Side chain by side chain: a minibinder for the phospholipase C delta-3 C2 domain

The starting design is a 65-residue minibinder that threads a long strand between strands of its target and rests two helices against the neighboring surface. That target is the C2 domain of human 1-phosphatidylinositol 4,5-bisphosphate phosphodiesterase delta-3. All the complexes here are modeled, and their binding outcomes are predicted rather than measured.

Target sequence: RQPDSTFDPEYPGPPRTTLSIQVLTAQQLPKLNAEKPHSIVDPLVRIEIHGVPADCARQETDYVLNNGFNPRWGQTLQFQLRAPELALVRFVVEDYDATSPNDFVGQFTLPLSSLKQGYRHIHLLS

Starting binder: MKKYTGILSLIAIKKEGKIKYSEKDKKKMKKYREKIIKKFPDPEIAYDSYKDEDAEKYPEGYVDE

Predicted structure:
């Protein structure tokens, strides 16, 4: 049977979109640990692409030491996308720990097609 | 229950090449995208933008400048 369609998630073609996200700052990240009230988060940002298999990726910033109120990263993360129309972009903030898994702080996921260019604010959800 | 937990500020740039899809392909792509969304343990998709309005009107967590 010949398919009537050219779309195939296993064969999406070459990269067609470069997504560049400069991660600037965050505001008022919560404290995570009631047992250690003096503990302040060391936040980093992870960006995940979910889409066709070839587009799935994750990259993250360095962490910022001891600042949950107004951390600043300034780092740019870049992704190449073969099927941008199918891509979801997930933003995750985590509290870095050198000796155990990072703790989840907040996240937000939206379609790449809905992510407008320019300066944007993302309200994180826990 | 989800609660708001901070605000992330960023600059997004998309340099796009184009490919045209037939209407059949667009329908298949839409169905595939729904499968992607279902793979999240707790997917939340919000893409509302608002202007100089109260944040309480847009609880989905996306705010346009």

The binder's strand, from T5 to K15, forms backbone hydrogen bonds with target stretches T18 to Q27 and G118 to L124. Its first helix lies against target F7, V52 and L86, and its second against target L88 and F108. Each variant makes replacements in the running best, initially this design. Residues belong to the binder unless labeled as the target's.

1. What L8I does, basically, is leave predicted binding as it was. This strand position trades contact with target F91 for target V93 while keeping target V45 and L124, suggesting that the hydrophobic patch accepts either shape. Leucine stays.

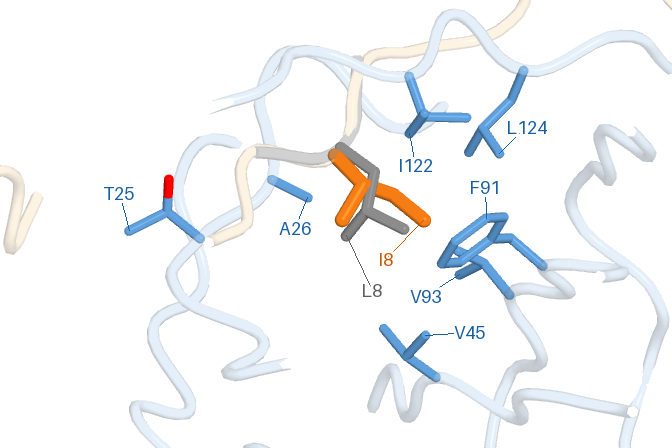
L8I near target V45, F91 and V93, with the old side chain gray, the new one orange and target residues blue. The close-ups each come from a single predicted structure, whose polar contacts are dashed; only those that persist from model to model count as bonds in the text.

2. After K14Y+G61I, the binder is predicted to hold on about as tightly as the running best does. Tyrosine keeps lysine's contacts and adds packing against target L115, while I61 in the third helix reaches target H121. However, K15 and G17 lose backbone hydrogen bonds to the target. Neither replacement is kept.

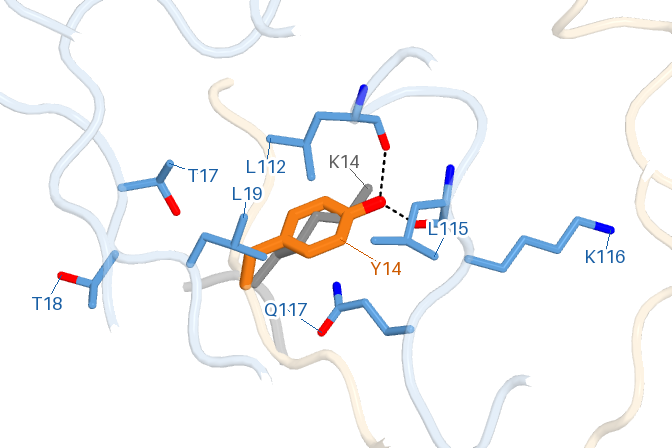
K14Y among target L19, L112, L115 and Q117.

3. Flag on Y4N+I7V: possible no-op for predicted affinity. Asparagine in the opening loop gives up tyrosine's packing against target H123 and L125, while valine preserves the strand's contacts with target Q27, H121 and H123. The ring at position 4 looks dispensable, and the running best stands.

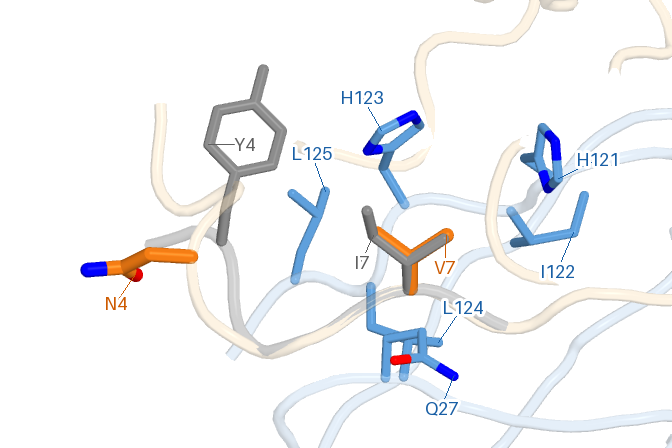
Y4N+I7V beside target Q27, H121, H123 and L125.

4. K15T+Y62K essentially leaves modeled binding where it was. Threonine retains the backbone pairing with target T18 and adds another hydrogen bond to that backbone. Position 62 has no stable target contact before or after. Both replacements are dropped.

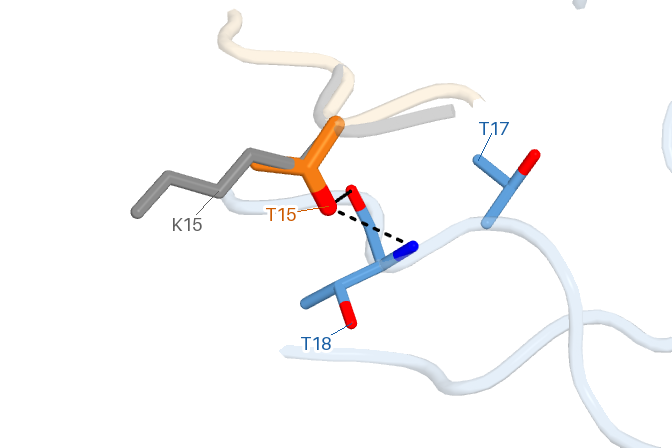
K15T next to target T17 and T18.

5. With K2N+T5W, the expected grip is about that of the running best. Tryptophan touches the same target residues as threonine, including P30, but loses the backbone pairing with target L124. N2 lets go of target L125. This end seems to tolerate some loosening, though the pair is not retained.

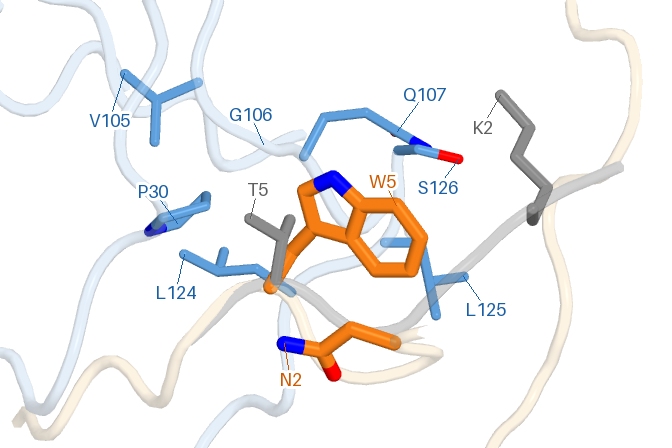
K2N+T5W near target P30, L124, L125 and S126.

6. The call on E16W: predicted affinity looks unchanged. At the far end of the strand, tryptophan only grazes target R16 and T17, as glutamate does. The large ring apparently finds nowhere to bury itself, and glutamate stays.

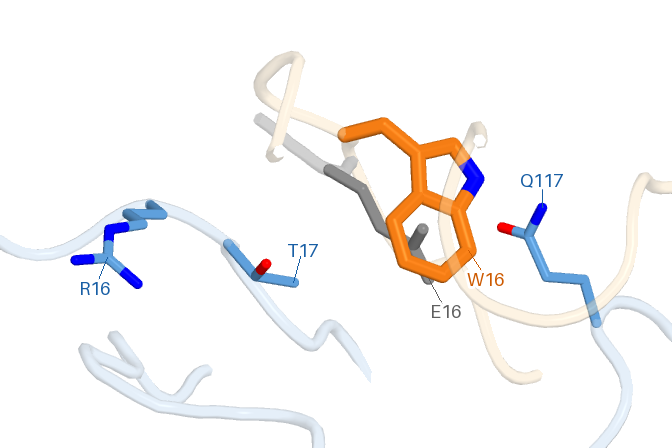
E16W beside target R16, T17 and Q117.

7. What S49E does to computed binding is next to nothing. Neither serine nor glutamate at this second-helix position makes lasting contact with the target, so the added charge has no evident partner there. Serine remains.

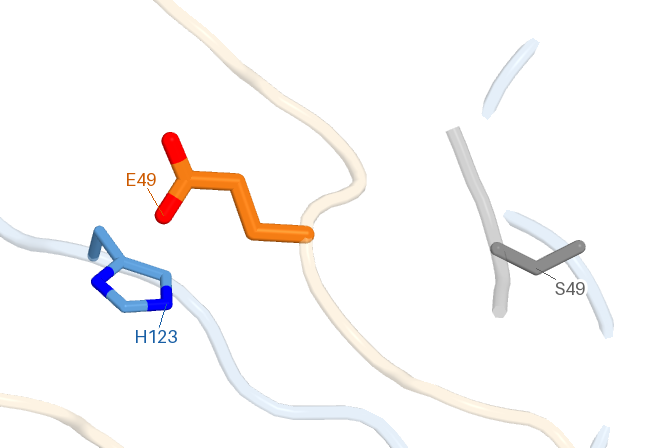
S49E with target H123, the old binder overlaid on the new pose.

8. After E16T+E60F, the modeled hold roughly matches the running best. Threonine gains a hydrogen bond to target T17, and phenylalanine in the third helix brushes target Q27 and Y119, where glutamate has no regular contact. These additions may be too peripheral to matter, and neither carries forward.

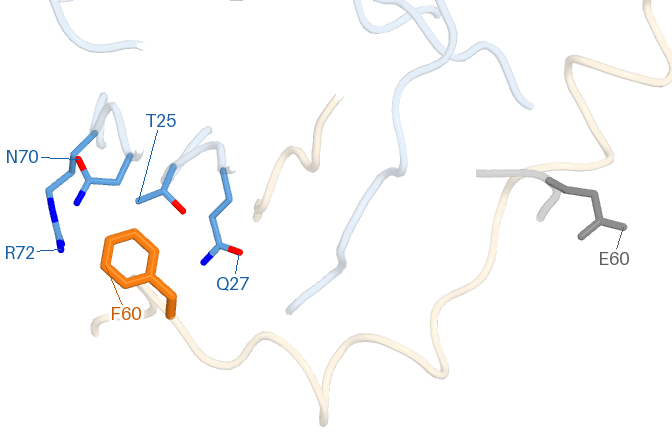
E60F with target T25, Q27, N70 and R72, the old binder overlaid on the new pose.

9. Flag on R33I+E65Q: little predicted effect on affinity. In the first helix, position 33 switches from target P111 to target L86, plausibly an even trade. The terminal residue has no settled contact either way. The running best is unchanged.

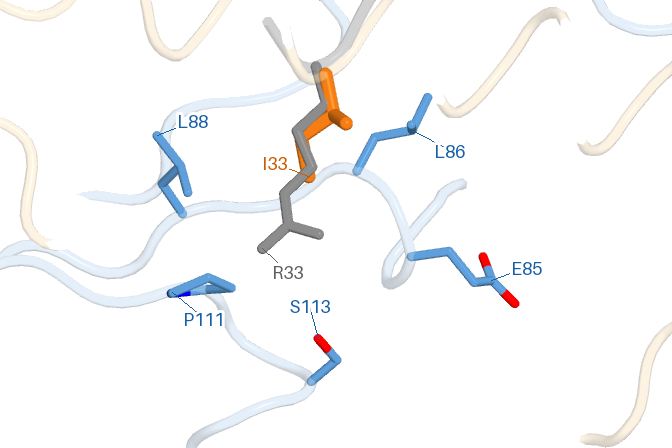
R33I near target E85, L86 and P111.

10. E16F basically leaves predicted binding alone. Phenylalanine rests against target T17 more fully than glutamate does, but as with threonine's hydrogen bond, an extra contact here brings no clear benefit. It is set aside.

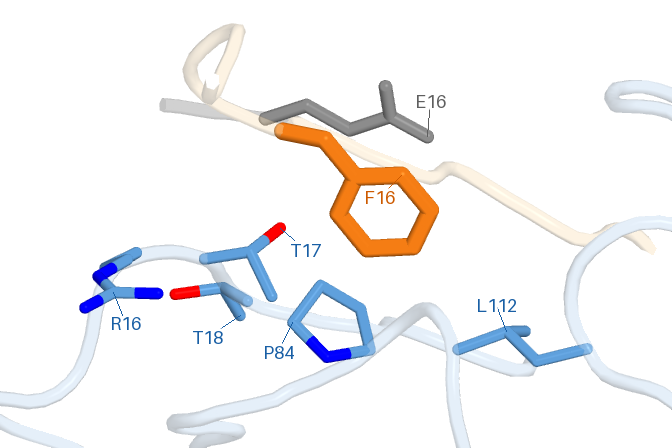
E16F beside target R16, T17 and T18.

11. After Y4R+A12I, the binder is predicted to hold on more tightly than the running best does. Where alanine packs only against target L115, isoleucine also reaches target I21, Q117 and R120, keeping the backbone bond to target G118. Arginine hydrogen-bonds to target H123 but loses target L125. Filling spare room beside the strand is a plausible explanation, although neither replacement is tested alone. Both enter the running best.

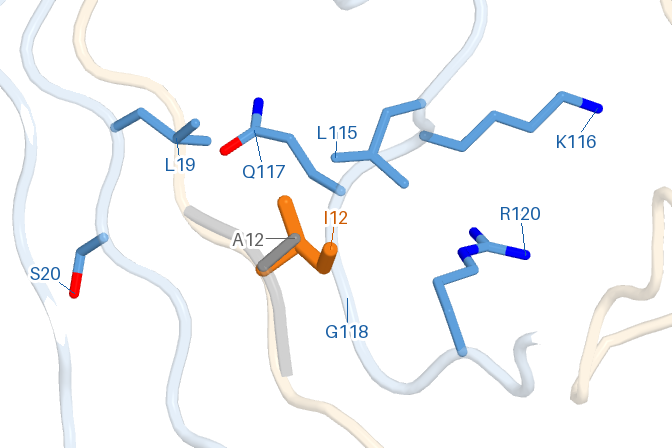
A12I among target L115, Q117, G118 and R120.

12. The call on E44K: no apparent shift in computed affinity. Glutamate in the second helix only skims target Q107, F108, T109 and L125, and lysine makes no persistent contact. Charge seems unimportant at so loosely engaged a position, and glutamate stays.

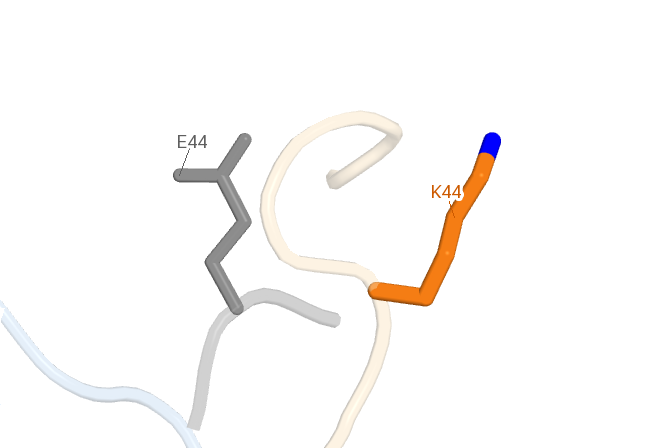
E44K with the old binder overlaid on the new pose and no target residue close enough to draw.

13. What E16S does, in effect, is preserve predicted binding. Serine turns glutamate's glancing contact into a hydrogen bond with target T17, echoing threonine in both chemistry and outcome. It is not adopted.

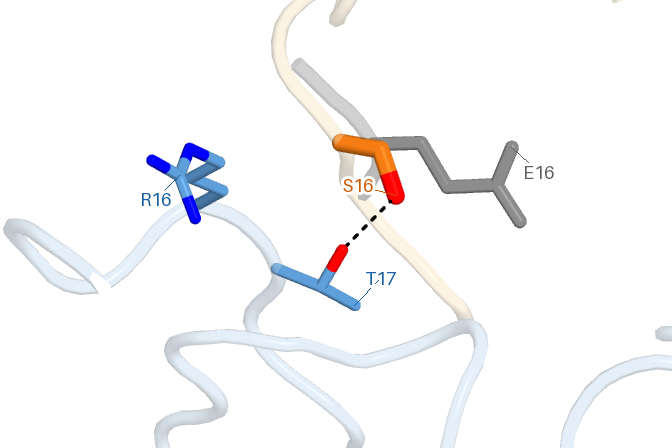
E16S next to target R16 and T17.

14. With G6W, the binder is expected to hold about as firmly as the running best. Tryptophan keeps glycine's backbone bond to target L124 and adds broad packing, including target A26, P71, V93 and V105. Neighboring T5 loses contacts with target V105, L124 and L125, which may offset the gain. Glycine remains.

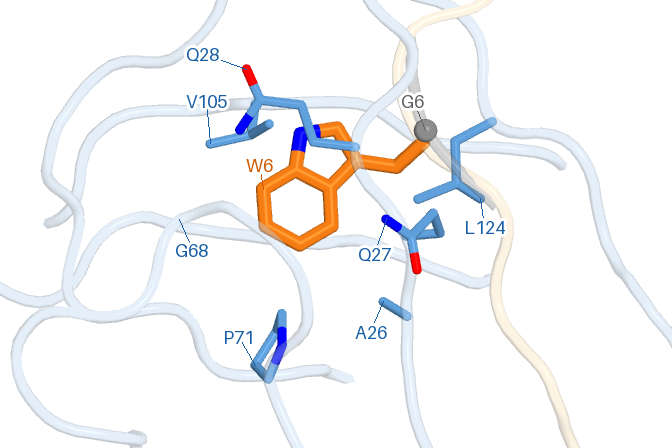
G6W among target A26, Q28, P71, V105 and L124.

15. Flag on F40T+S49I: a predicted affinity gain. The smaller threonine, in the loop between helices, keeps target H50 and L88 but releases target R90, which P41 now touches. Isoleucine reaches target P111, a nonpolar contact that neither serine nor glutamate makes. Either replacement could be responsible, and both join the running best.

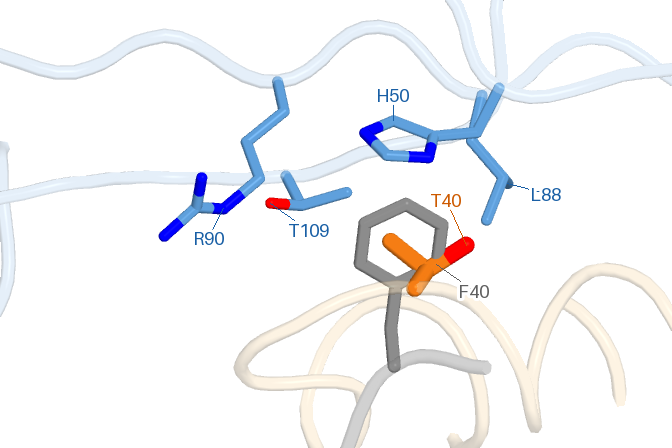
F40T near target H50, L88 and R90, the old binder overlaid on the new pose.

16. What K3S+P41H does, basically, is reduce predicted binding. Serine adds hydrogen bonds to target S126 beyond lysine's backbone pairing, but histidine loses proline's contact with target R90. Its neighbors T40 and D42 also let go of target L88 and Q107, respectively. Proline's rigidity may organize this loop, though the pair leaves the cause open. Both are discarded.

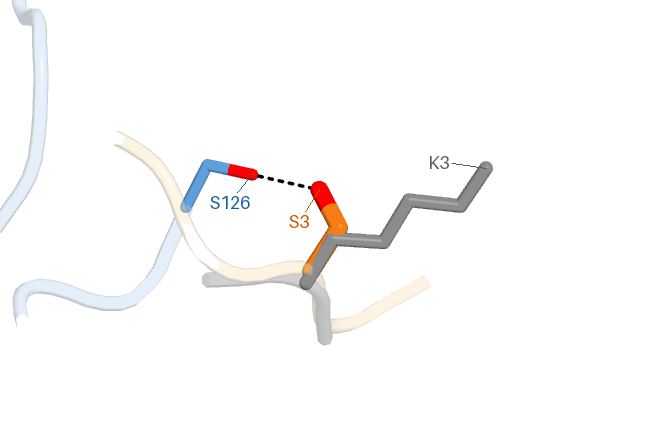
K3S beside target S126.

17. After Y50W, the modeled grip is tighter than that of the running best. Tyrosine in the second helix hydrogen-bonds to the backbone of target L86 and lies against target L88 and P111. Tryptophan gives up that bond and packs against all three, while A46 gains target L110. A broader ring probably suits this nonpolar patch better than a hydroxyl does. W50 is carried forward.

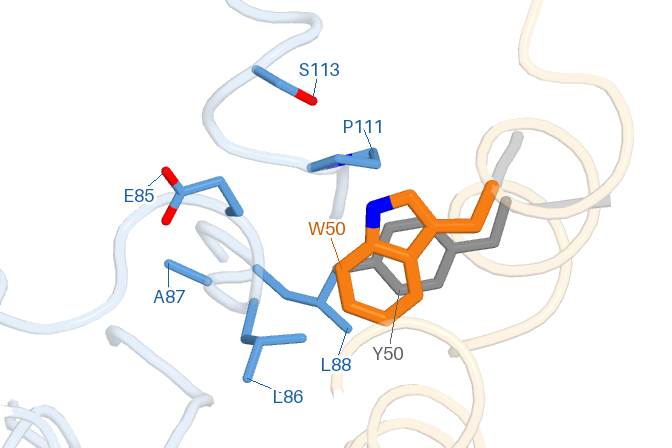
Y50W against target L86, L88 and P111.

18. The call on R4I: a predicted affinity loss. Arginine by now only grazes target H123, L124 and L125, whereas isoleucine settles against target H123. Elsewhere, K2 loses target L125, and I12 loses target I21 and K116. The local contacts do not explain the decline. Arginine stays.

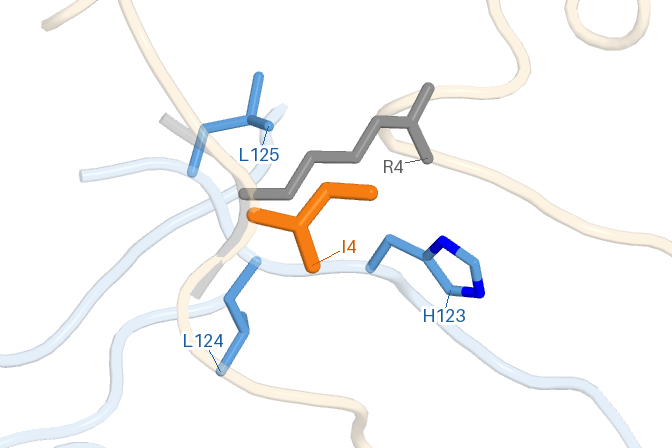
R4I beside target H123, L124 and L125.

19. What T5M+I45W does is cut predicted binding sharply. Methionine keeps threonine's contacts and adds target P30, V105 and G106, while tryptophan keeps isoleucine's contact with target F108 and adds target L125. Meanwhile A46, V63 and D64 lose target L110, F108 and H123, respectively. The added bulk may displace the second helix and tail, but neither replacement can be singled out, and neither is kept.

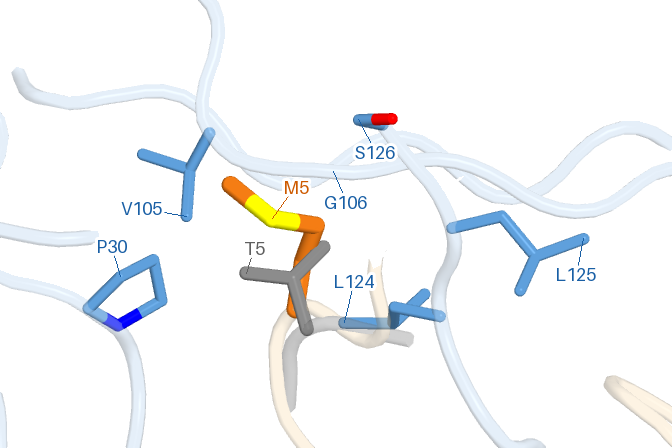
T5M among target P30, V105, G106 and L124.

The best design overall carries Y4R+A12I+F40T+S49I+Y50W and is predicted to bind far better than the start.

Final binder: MKKRTGILSLIIIKKEGKIKYSEKDKKKMKKYREKIIKKTPDPEIAYDIWKDEDAEKYPEGYVDE

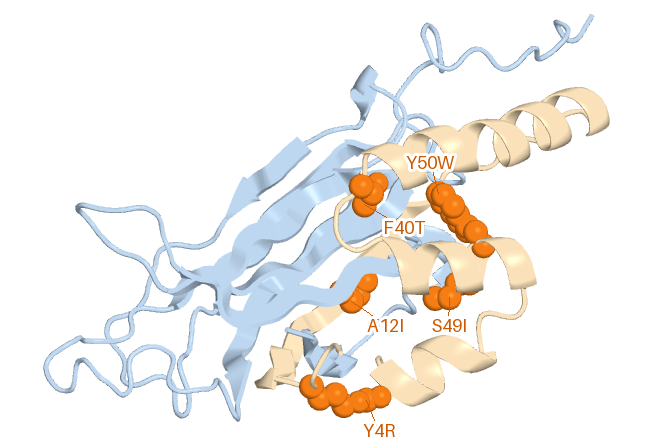
The final complex, with the target pale blue, the binder pale orange and side chains that differ from the start as orange spheres.

So what does this target want? The predictions favor a strand paired along its backbone, with aliphatic side chains at positions 8, 10 and 12 facing the target's hydrophobic residues, including I21, V45, F91 and L115. They also favor nonpolar cover over target L86, L88 and P111. Tryptophan at 50 is the clearest case, while the support for I49 is shared with T40, and that for I12 with R4.

Around that core, the favored design keeps M29 against target F7, P41 and an acidic D42 at target R90, and its tail along target R120 to L125. The predictions argue against isoleucine at 4, against K3S+P41H, and most strongly against enlarging positions 5 and 45 together. They are indifferent to the replacements tried at 16 and 44, and they give little reason to add bulk where it costs neighboring residues their contacts.